Side-chain swaps in an antibody Fv against a HicA family toxin

The target is a bacterial type II toxin-antitoxin system HicA family toxin.

Target sequence: MTRLPSPTGEEIIKALSKIGFQPVSQRGSHVKLRHVDGRTTIVPIHKGESIGKGLTAKILRDVDISKEEFLLLLSQ

Starting Fv, with heavy (HC) and light (LC) chains each numbered sequentially: VH: QVQLVQSGAEVAKPGTSVKLSCKASGYTFTDYFMQWVKQRPGQGLEWIGTIYPKSGKAGYAQKFQGKATLTADKSSKTVYMHLSSLASEDSAVYYCARGSSRGYFPILYWGQGTSVTVSS VL: DIVMTQSHLSMSTSLGDPVSITCKASQDIYKFLAWYQQKPGQSPRRLIYSADTRDIGVPDRFTGSGAGTDFTFTISSVQAEDLAVYYCQQYYFFPNTFGGGTKLEIK

The two are predicted to dock like this:
Amino acid sequence: MTRLPSPTGEEIIKALSKIGFQPVSQRGSHVKLRHVDGRTTIVPIHKGESIGKGLTAKILRDVDISKEEFLLLLSQ
Amino acid sequence: QVQLVQSGAEVAKPGTSVKLSCKASGYTFTDYFMQWVKQRPGQGLEWIGTIYPKSGKAGYAQKFQGKATLTADKSSKTVYMHLSSLASEDSAVYYCARGSSRGYFPILYWGQGTSVTVSS
Amino acid sequence: DIVMTQSHLSMSTSLGDPVSITCKASQDIYKFLAWYQQKPGQSPRRLIYSADTRDIGVPDRFTGSGAGTDFTFTISSVQAEDLAVYYCQQYYFFPNTFGGGTKLEIK
Repeated sequence: MTRLPSPTGEEIIKALSKIGFQPVSQRGSHVKLRHVDGRTTIVPIHKGESIGKGLTAKILRDVDISKEEFLLLLSQ
Repeated sequence: QVQLVQSGAEVAKPGTSVKLSCKASGYTFTDYFMQWVKQRPGQGLEWIGTIYPKSGKAGYAQKFQGKATLTADKSSKTVYMHLSSLASEDSAVYYCARGSSRGYFPILYWGQGTSVTVSS
Repeated sequence: DIVMTQSHLSMSTSLGDPVSITCKASQDIYKFLAWYQQKPGQSPRRLIYSADTRDIGVPDRFTGSGAGTDFTFTISSVQAEDLAVYYCQQYYFFPNTFGGGTKLEIK
């Protein structure tokens, strides 16, 4: 069973960019990501701070990818 | 090797439309976004928009919303850009382009450009 | 849209001298910045991505630095073939906007 990692917001944005999500707006530390197919999510960015497992899981649900796929994107 | 081959030069009258093409080879066409860039004579580069051929979905810079329409034909591995209601400011070289990796990675591969001249 | 400002439209330098070209983003784009070189009659060529990473085959004299809103592209010793227009481009926020370009001229 693969454990969900605790990446930073910047690492999440970089990983999701590889499958076509890109920032479209930002309010304070909260970045809205959008795919051209209409999927969206919100990622907080605080320099050097990890995103909690609950929020990471929500982000993965929003973008509709598996934990395993996400781990591959992070390692690339 | 990655190649992007664009259609030939176009001369068109104001108020008409033109459809430019960009044929891709050397990679899995459906896995990469195709981007388009405009450059007016003696001017800088302007980003137009992008299309994801797998889904056929496209996104545009606000300036080009309604002006440019991107479509993809998976069978011919070709992306098309339709420019409508042509005016003198649409006279430019138009590039198709692809990043070095999947997603919105910045452009590495450029087509040779297609010149569009709108003359009255 | 994010405005990318290259404050100099052109710069003149002598062969062998260093030159630096600046680029300022209207919002924090972290390190999501690329530098392109365009020679007359040619398509642009990417030299730098992620603010400071050279593409394969790009000579060591080309370097990039910066993060956030302020970015610099440096040629440590200008050569004749470096006569070109240089563009920055941010790719953090959609749409991926270019700077206005800086033309490098050799005295």

Every structure and effect described here comes from a computer prediction of the interface, not from a measurement.

The first variant was HC K57I with LC F93Y/N96H. HC K57, in CDR-H2, lay against target V36 and D37. In CDR-L3, LC F93 covered target P23, S25 and Q26, and LC N96 hydrogen-bonded to target Q22. This binder was predicted to fall far short of the starting design, which remained the template. It had no reliable pose to inspect. Losing a positive charge near target D37 or the amide partner of target Q22 could have contributed.

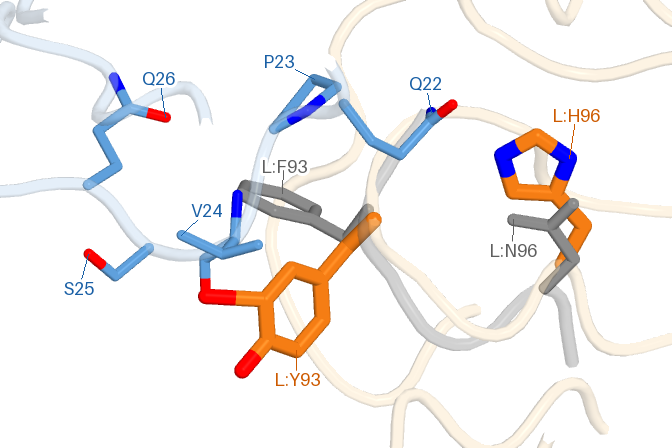
LC F93Y/N96H beside target Q22 to Q26, with old side chains gray, new ones orange and target residues blue. These views use one predicted model apiece and draw its polar contacts as dashes; the description keeps to bonds found in a majority of the models.

Next came HC F33L/F105Y with LC Y92F. HC F33, in CDR-H1, rested on target G20 and V36, while HC F105, in CDR-H3, had no steady partner. LC Y92 lay on target I13 and P23 and made a backbone hydrogen bond to Q22. The swaps boosted predicted affinity, and all three entered the template. HC L33 only grazed target G20 and V36, and HC Y105 brushed K14 and S17. LC F92 kept its packing without the hydrogen bond. Elsewhere, HC Y52 reached target V36, and HC R102 gained target I19 and a salt bridge to E69. Phenylalanine plausibly suited the greasy I13/P23 patch, but no swap could be credited individually.

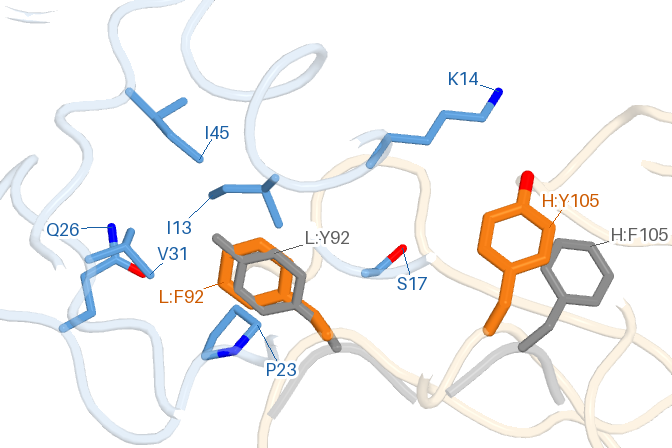
LC Y92F and HC F105Y with target residues including I13, K14, S17 and P23.

HC Y104L replaced a CDR-H3 tyrosine that leaned on target Q22 and shared a backbone hydrogen bond with S17. The computed verdict was destabilizing for binding, so the template stood. Leucine barely reached either residue, suggesting that it sat less well than the ring in this version of the loop.

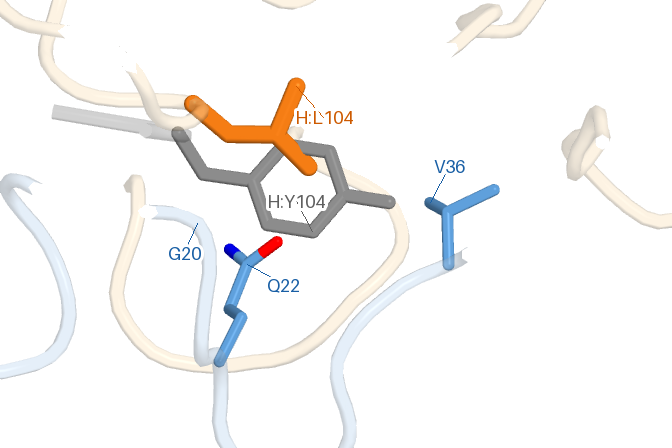
HC Y104L near target G20, Q22 and V36.

HC L33F was then combined with LC Y30G/N96D. HC L33 skimmed target G20 and V36, LC Y30 in CDR-L1 covered target E10 and I45, and LC N96 bonded to target Q22. The variant was predicted to underperform the template badly, and no dependable complex emerged. Phenylalanine at HC 33 had been accommodated at the start, so suspicion fell more on the light chain, where glycine removed a whole ring and aspartate replaced a neutral amide with a charge.

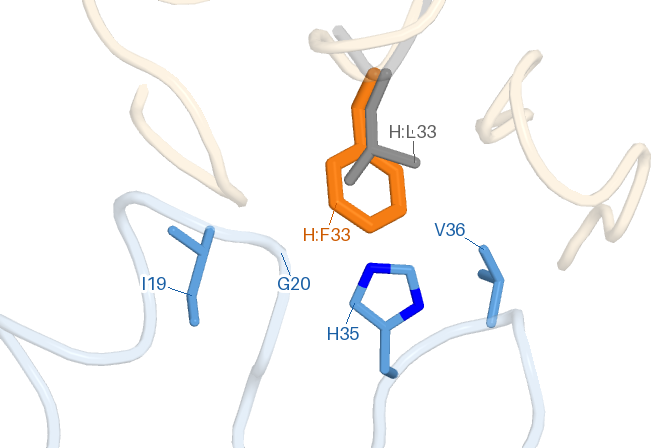
HC L33F, laid onto the earlier pose, near target I19, G20, H35 and V36.

Another variant carried HC G103K with LC K31R/F32D. HC G103 hydrogen-bonded backbone to backbone with target K18, LC K31 just touched target E10, and LC F32 sat on target I13 and K14. These swaps severely compromised predicted affinity, leaving the placement uncertain. Lysine may have crowded the close backbone approach, and aspartate would be a poor cover for target I13.

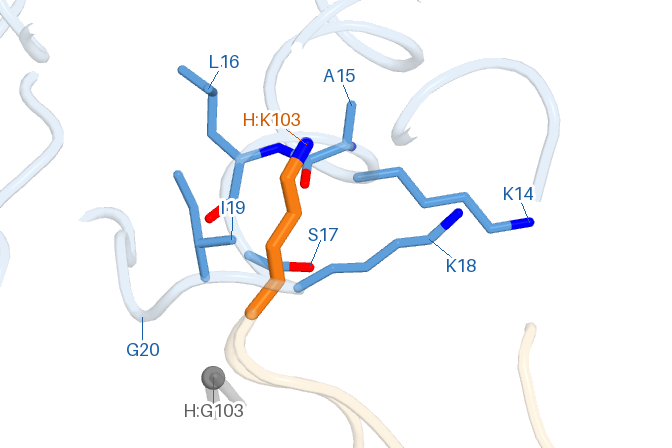
HC G103K, laid onto the earlier pose, alongside target K14 to G20.

LC F92I changed only the ring lying on target I13 and P23. The modelled verdict was strongly destabilizing, with no convincing pose. Isoleucine is hydrophobic too, so greasiness alone seemed insufficient. The patch probably needed the reach and flat face that tyrosine and phenylalanine share.

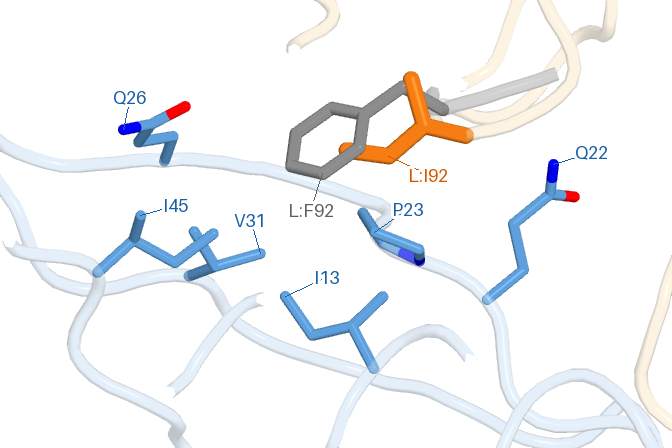
LC F92I, laid onto the earlier pose, with target residues including I13, P23 and I45.

HC S55N with LC F92V altered a CDR-H2 serine at the fringe of target D37, along with the same ring over target I13 and P23. This binder was predicted to trail the template by a wide margin and could not be placed with confidence. Valine is branched like isoleucine and shorter still, so the missing ring was the likelier cause, though HC S55N was not tested alone.

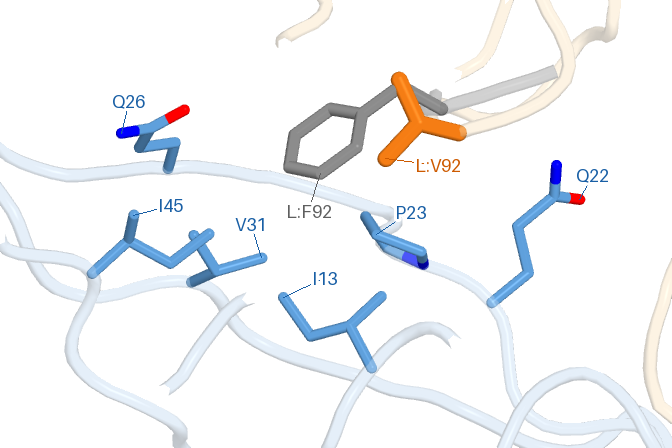
LC F92V, laid onto the earlier pose, with target residues including I13, P23 and I45.

HC L33S/Y52V/R102N touched all three heavy-chain loops. HC L33 grazed target G20 and V36, and HC Y52 rested on H35 and V36. HC R102 had a backbone hydrogen bond to target K18, contact with I19 and the salt bridge to E69. The swaps cut predicted affinity sharply, and no trustworthy pose remained. All three side chains shrank, and lost cover around target V36 was one possible explanation.

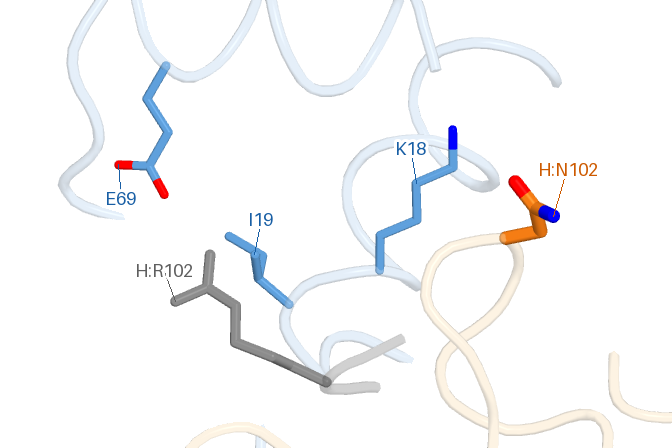
HC R102N, laid onto the earlier pose, near target K18, I19 and E69.

HC R102P replaced that same arginine, with its links to target K18, I19 and E69. The computed verdict was stabilizing, and proline joined the template. It only brushed target K18, and the backbone bond from HC Y104 to target S17 also disappeared, while HC Y52 gained target D37 and LC F93 gained V24. The salt bridge was evidently dispensable. The contacts did not readily explain the gain, but proline restricts the backbone and may have held CDR-H3 in a useful shape.

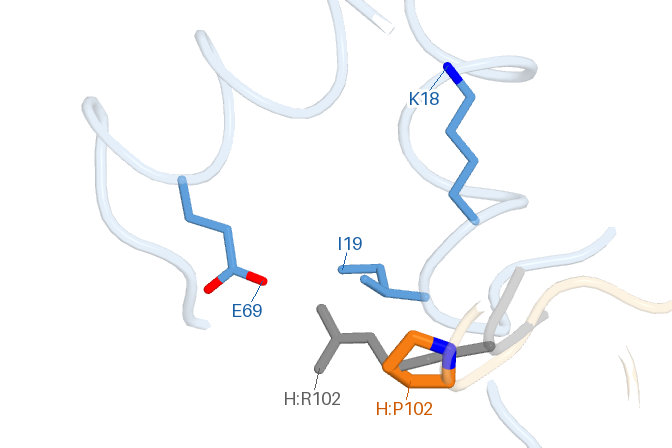
HC R102P near target K18, I19 and E69.

HC G59P/Y105L came with LC Y30W. HC G59 sat at the edge of target V36, HC Y105 now lay on target Q22, and LC Y30 covered target E10 and I45. The variant was predicted to bind far less well than the template. Yet HC L105 and LC W30 kept their predecessors' partners, and both HC P59 and HC L33 settled against target V36. The contacts did not account for the drop.

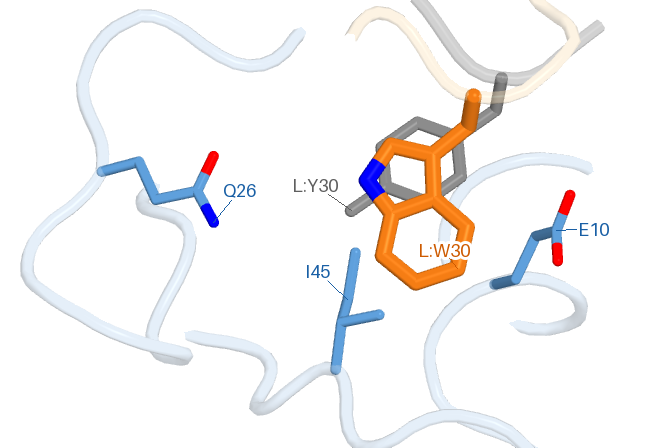
LC Y30W with target E10, Q26 and I45.

HC G103E/Y104E/Y105G rewrote a stretch of CDR-H3. HC G103 held the backbone bond to target K18, HC Y104 now leaned on that lysine, and HC Y105 rested on target Q22. The swaps greatly weakened predicted binding and gave no credible pose. Glutamates might seem a natural match for a lysine, but any attraction was probably outweighed by losing the glycine and both rings.

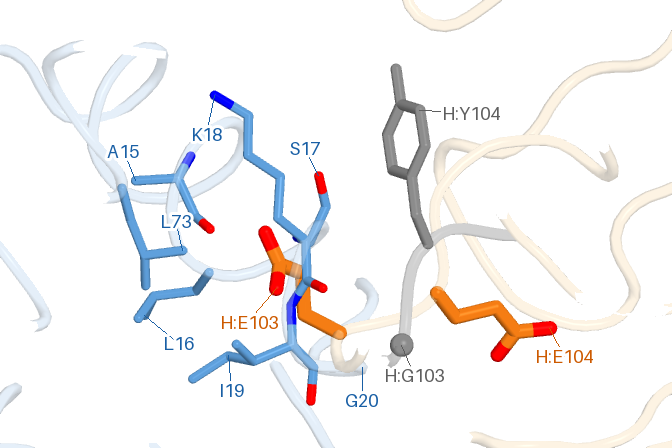
HC G103E/Y104E, laid onto the earlier pose, near target residues including S17, K18 and I19.

HC Y104L was tried again, now with HC P102 in place and the tyrosine lying on target K18. The modelled verdict was destabilizing, and the tyrosine stayed. Leucine shifted to target Q22, and HC Y105 lost its contact there. LC F92 regained its backbone bond to target Q22, while LC F93 left V24. In this loop, leucine may have displaced its neighbour without making up for the ring.

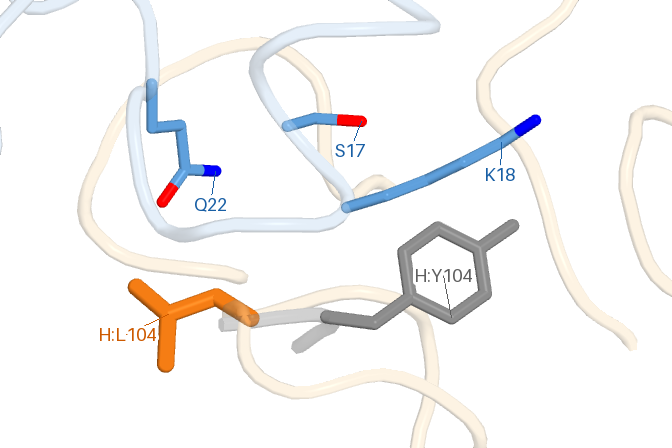
HC Y104L with target S17, K18 and Q22.

HC G59S/P102K changed two residues with only glancing contacts, to target V36 and K18 respectively. This binder was predicted to lag far behind the template. HC S59 had no steady partner, and HC K102 merely skimmed target K18, I19 and G20. HC Y104 moved from target K18 to Q22, which HC Y105 lost. That rearrangement fitted the idea that proline had been organizing the loop, although the serine could have contributed.

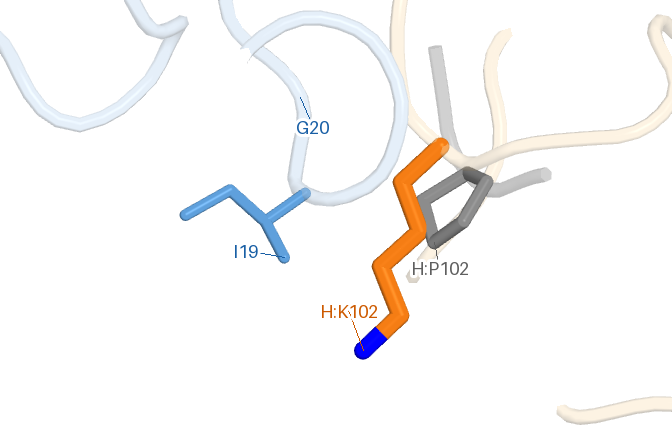
HC P102K near target I19 and G20, with the old binder laid onto the new pose.

HC Y104L/P106A paired the swap of the tyrosine on target K18 with that of a proline lacking any steady target contact. Together they raised predicted affinity, and both were carried forward. HC L104 now rested on target S17, LC F94 picked up target Q22, and HC A106 still had no regular partner. Since HC Y104L alone had hurt this same template, the alanine made the difference, perhaps by freeing the loop to seat leucine on the target helix. Whether it would help without the leucine was not tested.

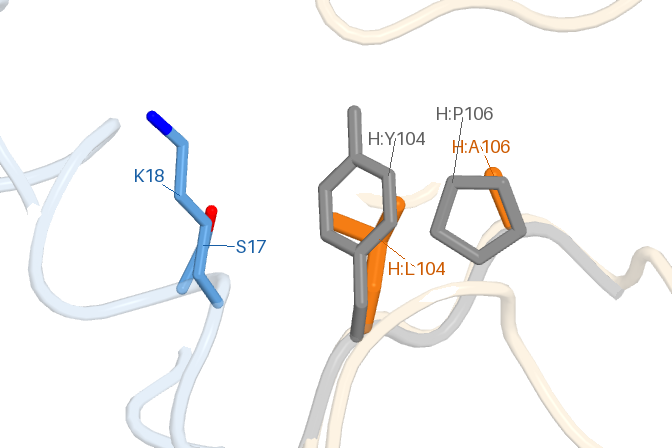
HC Y104L/P106A with target S17 and K18.

In HC L33F/Y52D/Y105F, the outgoing leucine brushed target G20, H35 and V36, HC Y52 spanned H35 to D37, and HC Y105 lay on Q22. The computed verdict was heavily destabilizing. HC F33 sat on target G20 and V36, but HC D52 barely reached H35 and V36, and HC F105 had no steady contact. HC T50 lost target V36 and HC S101 lost K18. New contacts, including a hydrogen bond from LC Y30 to target Q26, did not compensate. Replacing a broad ring with an acid near target D37 was a plausible culprit.

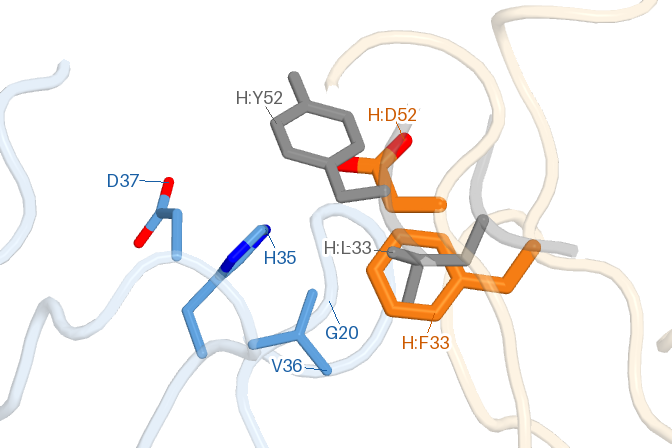
HC L33F/Y52D with target G20, H35, V36 and D37.

HC S101K/Y105R replaced a serine that nestled against target K18 and hydrogen-bonded to its backbone, plus the tyrosine on target Q22. The variant was predicted to underperform the template greatly and had no well-defined pose. Two long, positive side chains near target K18 may have brought both crowding and repulsion.

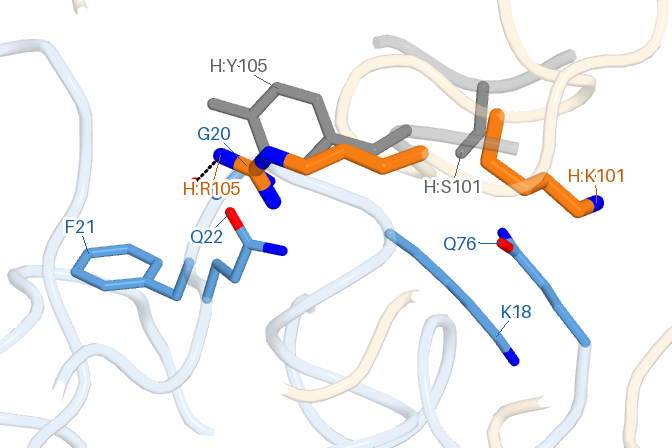
HC S101K/Y105R with target residues including K18, G20 and Q22.

The best design overall carried HC F33L/R102P/Y104L/F105Y/P106A and LC Y92F. It was predicted to bind far better than the start, with a confidently modelled interface.

Its sequence: VH: QVQLVQSGAEVAKPGTSVKLSCKASGYTFTDYLMQWVKQRPGQGLEWIGTIYPKSGKAGYAQKFQGKATLTADKSSKTVYMHLSSLASEDSAVYYCARGSSPGLYAILYWGQGTSVTVSS VL: DIVMTQSHLSMSTSLGDPVSITCKASQDIYKFLAWYQQKPGQSPRRLIYSADTRDIGVPDRFTGSGAGTDFTFTISSVQAEDLAVYYCQQYFFFPNTFGGGTKLEIK

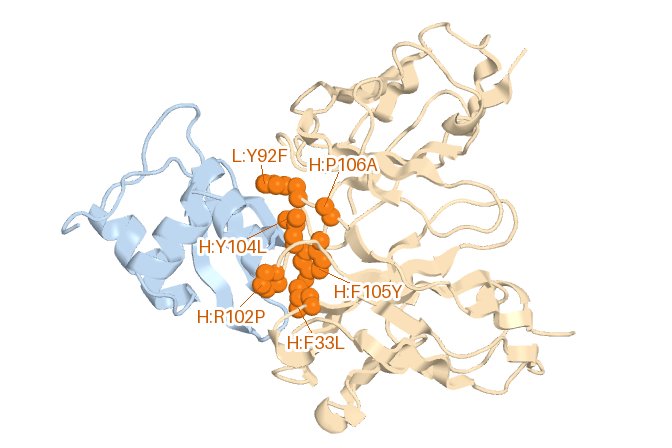
The whole final complex, with the target pale blue, the binder pale orange and side chains that differ from the start as orange spheres.

For this target, the predictions favor an aromatic light-chain surface. The clearest case is a ring at LC 92 over target I13 and P23, where short branched side chains should be avoided. Around it, the best design kept LC Y30 on target E10 and I45, LC F32 on I13 and K14, and LC F93 on P23, S25 and Q26. Target Q22 took hydrogen bonds from LC N96 and the backbones of LC Y91 and F92, while LC F94 paired with the backbone of target P23.

On the heavy chain, the predictions favor Y52 across target H35 to D37, flanked by HC T50 and K57. In CDR-H3 they favor small HC S101 and G103 bonding to the backbone of target K18, proline at HC 102 and tyrosine at HC 105 against target Q22. Leucine at HC 104 was favored only alongside HC A106. Variants that added charge at HC 101 or 103 to 105, or put aspartate at HC 52, LC 32 or LC 96, all fared poorly, though each carried several swaps, so those warnings apply most firmly to the combinations tried.